User: A phenylalanine stands out on a strand of this target, a creatinase N-terminal domain-containing protein from Synergistota. How does this minibinder meet it?

Target: MPAEHVWKRVEGVREALGKSDAEALVLFVFEGANWESMYYLTGFRGTSSAAVVTKKDAFLITDGRYLSQAQLQSPFTIVPQGQRHRNDTA

Starting binder: QRFRYRDEDRGLVFIPLDADGRRIVVAFPPRDKDGRRLDVQVDSAAEGLRALREARARSPSFRRAFERYRRAIREILGVDLQ

Predicted complex (target, then binder):
């Protein structure tokens, strides 16, 4: 998905946040839910993620196995959810 | 005004972050397994967090997703969505 389409949608979210006097939108993908909305907002097609859009930043959180895919598919800042890498020391 | 989401029936919860009226919007699934809307707007942090806990109690899959990502969300927002 072109990054310009994603940023246009983020601008719409930020306009709505301002009118609602809200500082962030949080979106979760879970068990067959919200994956179309996540793709629409972020360009990410994965089945496990969360997104946080603030007035200044845009974050996409997913697990370590999807980090490369998320970087290819989304212009959001990619954040690992956590502890998957603890046992993968080379 | 509405968000730039494509689906207007997304569940939304406004959660005040502090006493000064800082808020976030959390998008729930728009409907439960019975097709009922989960669109809730509240004006206090206690009510918003209670609504978020009730949504997790109704949906084990949402509860698992919430727990999976809550630490990263807390680090980004500076607020724990309990």
């Amino acid at each position: 998905m072109p990054a310009e389409h994603v940023w246009k949608r983020v601008e719409g979210v930020r306009e709505a946040l301002g009118k609602s006097d809200a500082e962030a939108l949080v979106l979760f993908v879970f068990e067959g839910a919200n994956w179309e909305s996540m793709y629409y907002l972020t360009g990410f097609r994965g089945t496990s993620s969360a997104a946080v859009v603030t007035k200044k930043d845009a974050f996409l959180i997913t697990d370590g196995r999807y980090l490369s895919q998320a970087q290819l598919q989304s212009p959001f800042t990619i954040v690992p959810q956590g502890q998957r890498h603890r046992n993968d020391t080379a | 005004q509405r968000f730039r989401y494509r689906d207007e029936d997304r569940g939304l919860v406004f959660i005040p972050l502090d006493a000064d009226g800082r808020r976030i919007v959390v998008a729930f699934p728009p409907r439960d397994k019975d097709g009922r809307r989960l669109d809730v707007q509240v004006d206090s942090a206690a009510e918003g967090l209670r609504a978020l806990r009730e949504a997790r109690a109704r949906s084990p899959s949402f509860r698992r997703a919430f727990e999976r990502y809550r630490r990263a969300i807390r680090e980004i927002l500076g607020v724990d969505l309990q």

Model: That ring, target Phe28, lies against the binder's second helix and second strand. This strand pairs with the target's backbone, while the binder's N-terminal loop reaches target Leu17 and Tyr40. All structures and outcomes here are computed predictions, assessed at the interface, rather than measurements. Each step mutates the template, the best design so far.

User: What does p.Arg22Glu + p.Tyr69Phe do?

Model: It underperforms in silico. On the binder's strand, Glu22 loses arginine's salt bridge to target Glu23. On its helix, Phe69 still lies against target Phe28 but lacks the hydroxyl for hydrogen bonds to Ser48 and Ser49. The pose shifts, and either loss could matter.

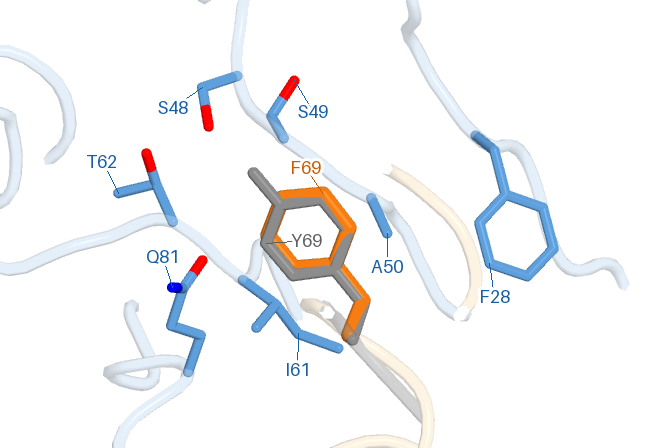
Binder p.Tyr69Phe near target Phe28, Ser48 and Ser49, with the old side chain gray, the new orange and target residues blue. Throughout, dashed lines are the polar contacts of just the one model drawn; the text goes by what most predictions agree on, which may be fewer bonds.

User: And p.Phe3Trp + p.Ala27Glu + p.Leu77Glu?

Model: Predicted affinity is far lower, and no reliable placement emerges to explain it. In the template, binder Ala27 pairs with target Val26, Leu77 touches target Val52, and Phe3 covers target Ala16 and Leu17. Charges or extra bulk plausibly suit these nonpolar surroundings poorly.

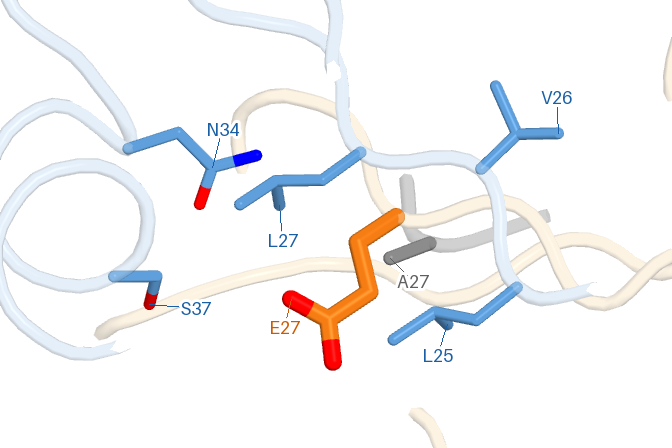
Binder p.Ala27Glu near target Val26 and Leu27.

User: What about p.Gln1Asn + p.Phe14Val + p.Val26Lys?

Model: These are predicted to destabilize the complex. The binder adopts a different pose, with its first strand's residue 14 moving from target Ser20 and Ala22 to Val26. Binder Lys26 gives up valine's contact with target Phe28, perhaps because a charge suits that ring less. Residue 1 makes no lasting contact either way.

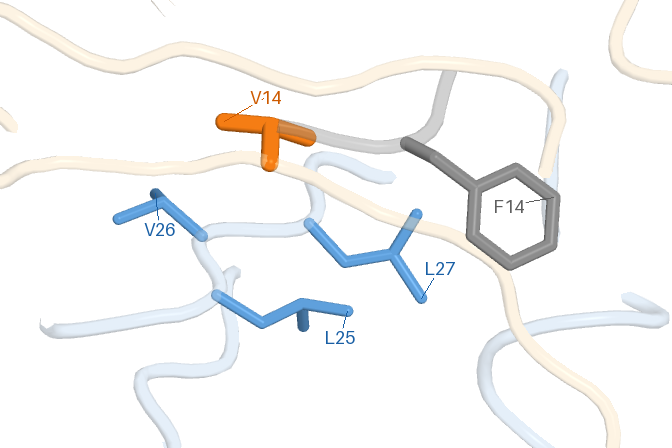
Binder p.Phe14Val near target Leu25, Val26 and Leu27, with the old binder laid onto the new pose.

User: How does p.Phe28His + p.Ser61Val + p.Ala65Leu fare?

Model: It underperforms badly in silico. On the binder's helix, Val61 adds target Phe30, and Leu65 adds target Phe28 and Val29. The binder's own residue 28 only grazes target Asn34, before and after. The pose shifts and binder Arg6 leaves target Tyr40, so the larger side chains may be displacing the binder.

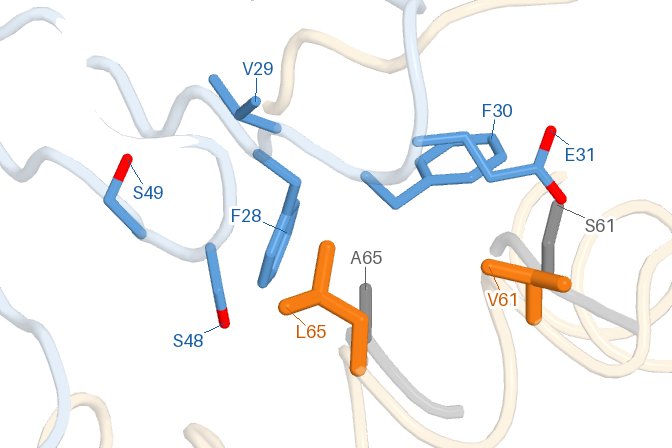
Binder p.Ala65Leu + p.Ser61Val near target Phe28, Phe30 and Glu31.

User: And p.Val42Phe + p.Tyr69Phe?

Model: Predicted affinity is lower. Binder loop residue 42 stays off the interface, while Phe69 again forfeits the hydrogen bonds to target Ser48 and Ser49. That points to the hydroxyl, although an indirect effect of Phe42 remains possible.

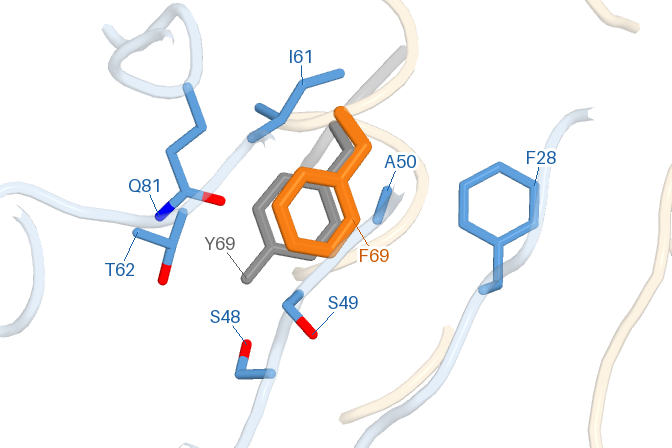
Binder p.Tyr69Phe beside target Ser48, Ser49 and Ile61.

User: What follows from p.Tyr5Phe + p.Arg23Gly + p.Phe66Tyr?

Model: The design underperforms the template in silico. Binder Phe5 trades target Leu41 for Val13, Leu25 and Tyr40, and Tyr66 stays on target Phe28. Binder Gly23 retains backbone pairing but loses its contacts with target Ser20 and Ala22. Glycine's flexibility may also loosen the strand.

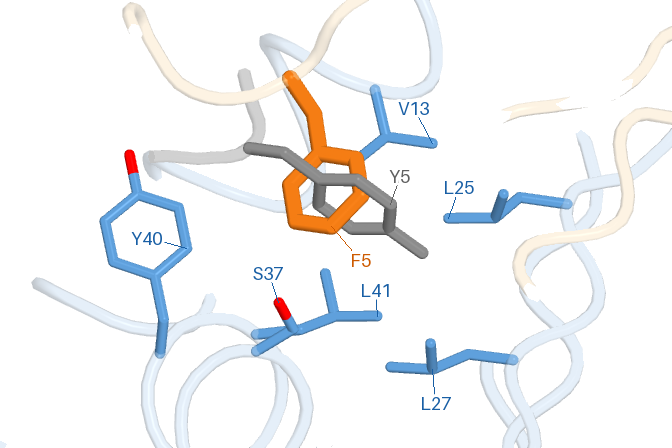
Binder p.Tyr5Phe among target Val13, Leu25, Tyr40 and Leu41.

User: And p.Arg22His + p.Leu77Thr?

Model: The pair is predicted to destabilize the complex strongly. Binder His22 hardly reaches target Glu23, ending the salt bridge, and the shorter, more polar Thr77 only brushes target Val52. The pose shifts, plausibly because both holds weaken together.

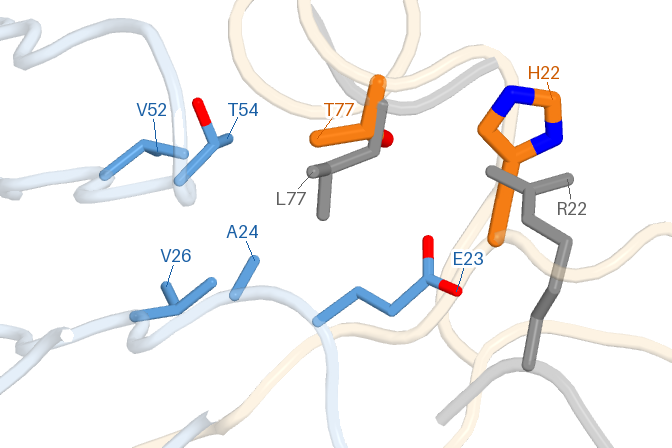
Binder p.Leu77Thr + p.Arg22His near target Val52 and Glu23.

User: What happens with p.Arg10Glu + p.Ile24Glu?

Model: Predicted affinity drops. In the binder's loop, residue 10 loses its hydrogen bond to target Ser37, keeping a backbone one with Asn34. On the strand, Glu24 replaces contact with target Ala24 by a charge near Asp21. Repulsion could explain why the pose shifts and binder Arg22 loses its salt bridge.

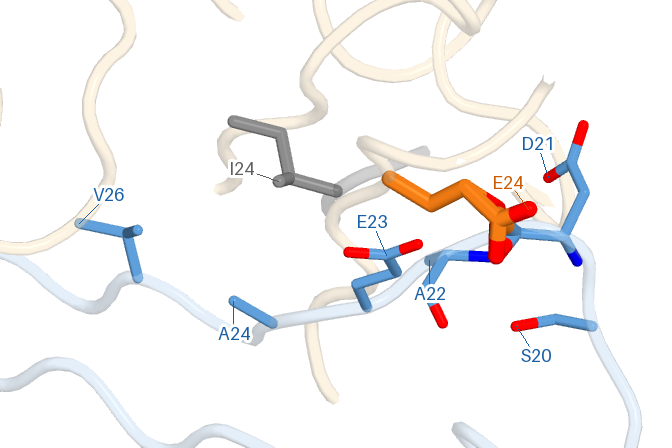
Binder p.Ile24Glu near target Asp21, Glu23 and Ala24.

User: How about p.Arg6Gln + p.Pro29Asn + p.Phe62Ile?

Model: This outperforms the template in silico and replaces it. Binder Gln6 keeps target Tyr40, Asn29 largely releases target Phe30, and helix residue Ile62 keeps Phe30 but leaves target Phe28. Those contacts hardly explain a gain. It may arise elsewhere, as binder Leu12 now meets target Leu27 and Ser37, and Phe14 meets target Leu25.

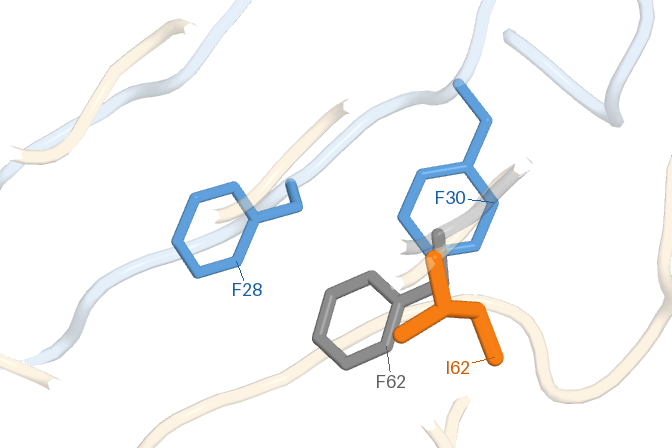
Binder p.Phe62Ile beside target Phe28 and Phe30.

User: And p.Asp7Pro + p.Arg23Thr + p.Tyr69Thr?

Model: Predicted affinity is lower than the new template's. Binder Pro7 just skims target Tyr40, and Thr23 preserves strand pairing while losing target Asp21. Binder Thr69 touches target Phe28 and Ala50 but loses Ile61, Gln81 and the serine hydrogen bonds. It seems too short for this pocket.

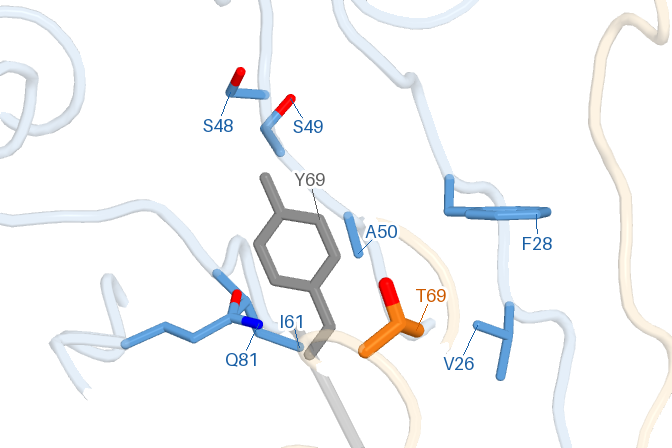
Binder p.Tyr69Thr near target Phe28, Ser48, Ala50 and Ile61.

User: What does p.Tyr5Trp + p.Glu8Pro bring?

Model: It is predicted to stabilize the complex and becomes the template. Binder Trp5 exchanges target Gly12 for Leu41 while keeping Val13 and Tyr40. Pro8 takes over from binder Gln6 against that tyrosine, which Glu8 does not hold, and binder Asp7 gains a hydrogen bond to target Ser37. A broader ring and a stiffer loop may both suit this helical surface.

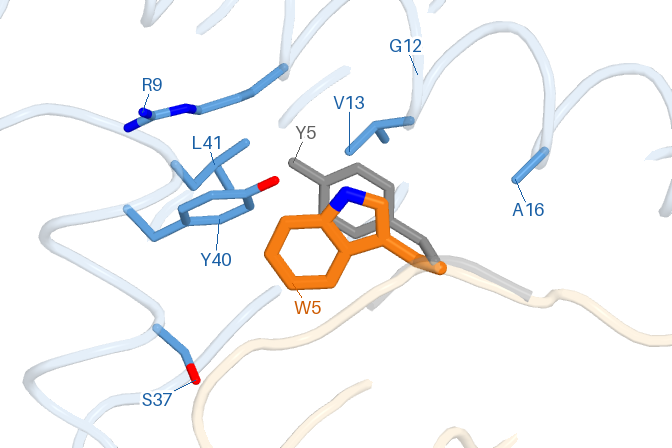
Binder p.Tyr5Trp among target Val13, Tyr40 and Leu41.

User: And p.Glu54Arg + p.Tyr69Thr?

Model: In silico, it underperforms. Residue 54, in the binder's first helix, stays clear of the target. Thr69 again surrenders the hydrogen bonds and much of the packing, making it the likelier cause. A new bond from binder Arg68 to target Gln81 apparently cannot compensate.

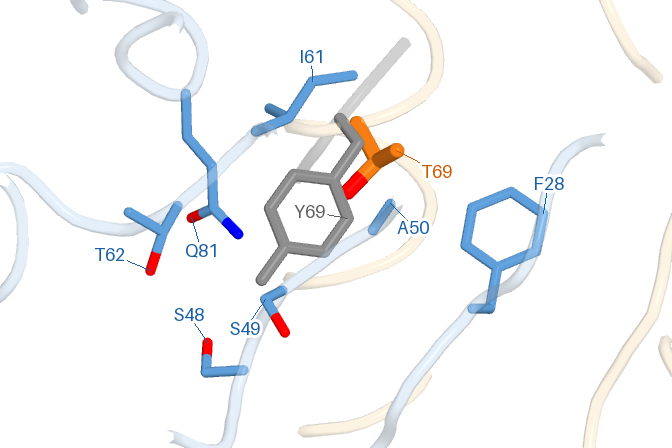
Binder p.Tyr69Thr near target Ser48, Ser49 and Gln81.

User: What about p.Ile24Val + p.Ala65Thr + p.Ala72Gln?

Model: Predicted affinity is about unchanged, so the template stays. Binder Val24, like isoleucine, touches the target only lightly. On the helix, Thr65 adds target Phe28, and Gln72 trades target Gln81 for Val79 and a hydrogen bond to Gly82's backbone. Binder Ile76 loses target Val52, so gains and losses may cancel.

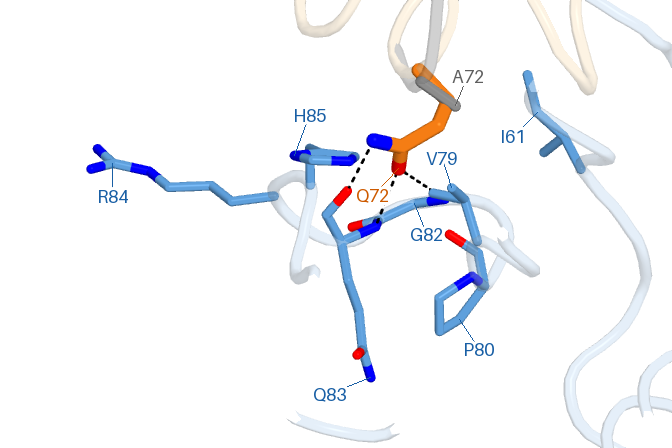
Binder p.Ala72Gln near target Ile61, Val79 and Gly82.

User: And p.Arg22Glu + p.Tyr69Arg + p.Arg71Tyr?

Model: Predicted affinity is much lower. Binder Arg69 hydrogen-bonds to target Val29, Ser48 and Gln81 but abandons Phe28, while Glu22 loses the salt bridge. Binder Tyr71 reaches target His85, yet the pose shifts and the N-terminal loop loses contacts. The new polar bonds seem a poor exchange.

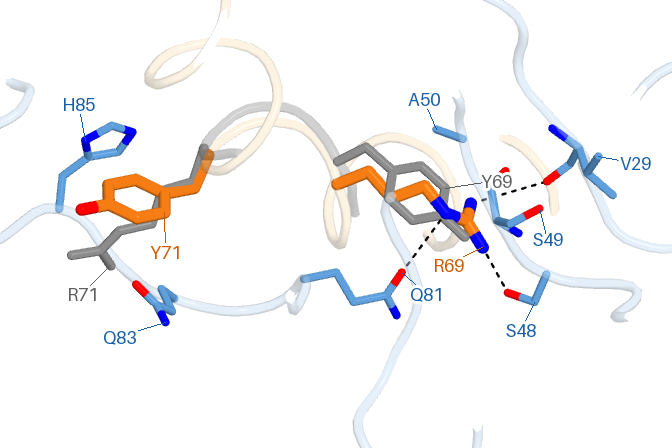
Binder p.Tyr69Arg + p.Arg71Tyr near target Ser48, Gln81 and His85.

User: How does p.Arg23Thr + p.Leu52Phe + p.Arg64His do?

Model: It outperforms in silico and is carried forward. Binder Phe52 reaches from the first helix to target Phe28, which leucine does not hold. Binder Thr23 keeps arginine's contacts with target Ala22 and Glu23, and residue 64 has no stable partner either way. The new aromatic contact is an appealing explanation, though it is not tested alone.

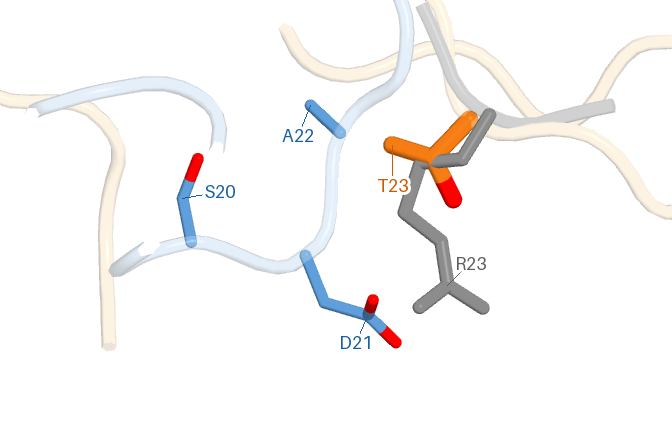
Binder p.Arg23Thr beside target Ser20, Asp21 and Ala22.

User: And p.Arg2Asn + p.Phe3Met?

Model: The prediction is a destabilized complex. Binder Asn2 loses a faint contact with target Ser20. Met3 keeps target Ala16 but lets go of Leu17 and Leu25, suggesting that a broad ring covers this patch better than a slender chain.

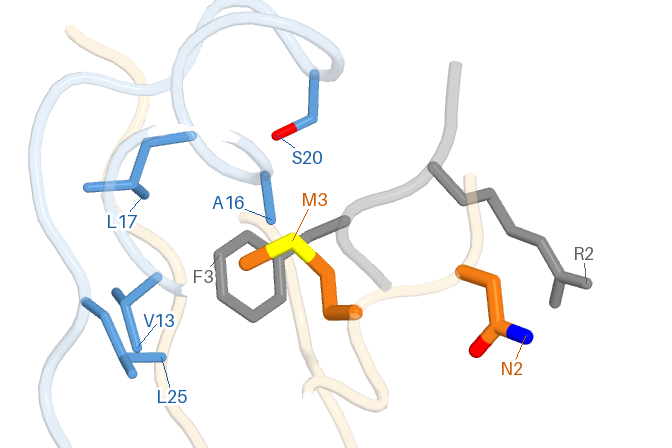
Binder p.Phe3Met + p.Arg2Asn near target Ala16, Leu17, Ser20 and Leu25.

User: What about p.Arg22Lys + p.Ala27Ser + p.Ile62Arg?

Model: It underperforms by a wide margin in silico. Binder Lys22 touches target Glu23 without a salt bridge, despite its charge. Ser27 still bonds to target Phe28's backbone but loses the backbone-to-backbone link there. Binder Arg62 puts a charged side chain against target Phe30, and Leu12 leaves target Leu27. Any of these may contribute.

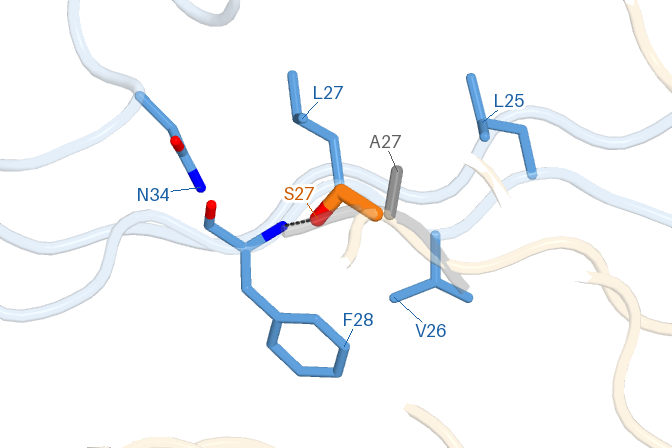
Binder p.Ala27Ser beside target Val26, Leu27 and Phe28.

User: Which design is best overall?

Model: The one carrying p.Tyr5Trp + p.Arg6Gln + p.Glu8Pro + p.Arg23Thr + p.Pro29Asn + p.Leu52Phe + p.Phe62Ile + p.Arg64His. It far outperforms the start in silico, with a confidently predicted interface.

Final binder: QRFRWQDPDRGLVFIPLDADGRTIVVAFNPRDKDGRRLDVQVDSAAEGLRAFREARARSPSIRHAFERYRRAIREILGVDLQ

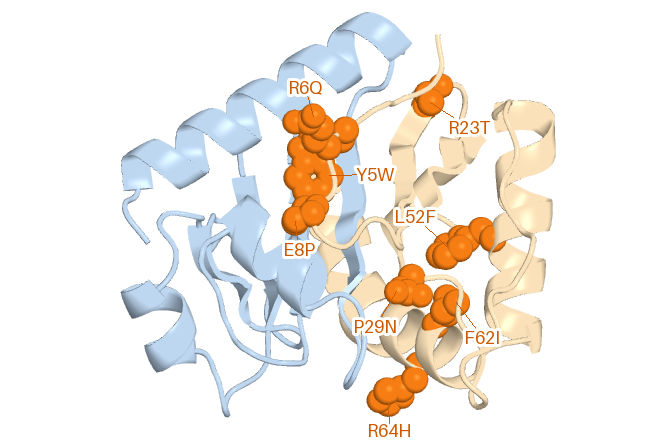
The final complex, target pale blue and binder pale orange, with side chains that differ from the start as orange spheres.

User: So what does this target want from a binder?

Model: The predictions favor a paired strand with hydrophobic packing on either side, though mutations come in groups, so individual preferences are inferred. Binder Thr23, Val25 and Ala27 pair with the target's backbone from Glu23 to Phe28. Binder Val26, Phe52, Phe66 and Ile73 surround target Phe28, while Ile62 meets target Phe30, and Ile76 and Leu77 cover target Val52.

Binder position 69 appears to want tyrosine, whose ring packs while its hydroxyl reaches target Ser48 and Ser49. Position 22 favors arginine, opposite target Glu23. Every design replacing either fares worse. The N-terminal loop does best with aromatic Phe3 and Trp5, plus Pro8, over target Val13, Leu17, Leu25 and Tyr40.

The predictions argue against acids facing target Asp21 and Glu23, charges at binder positions 26, 27, 62 and 77, glycine in the paired strand, smaller side chains at 3 and 77, and added bulk at 61 and 65 together.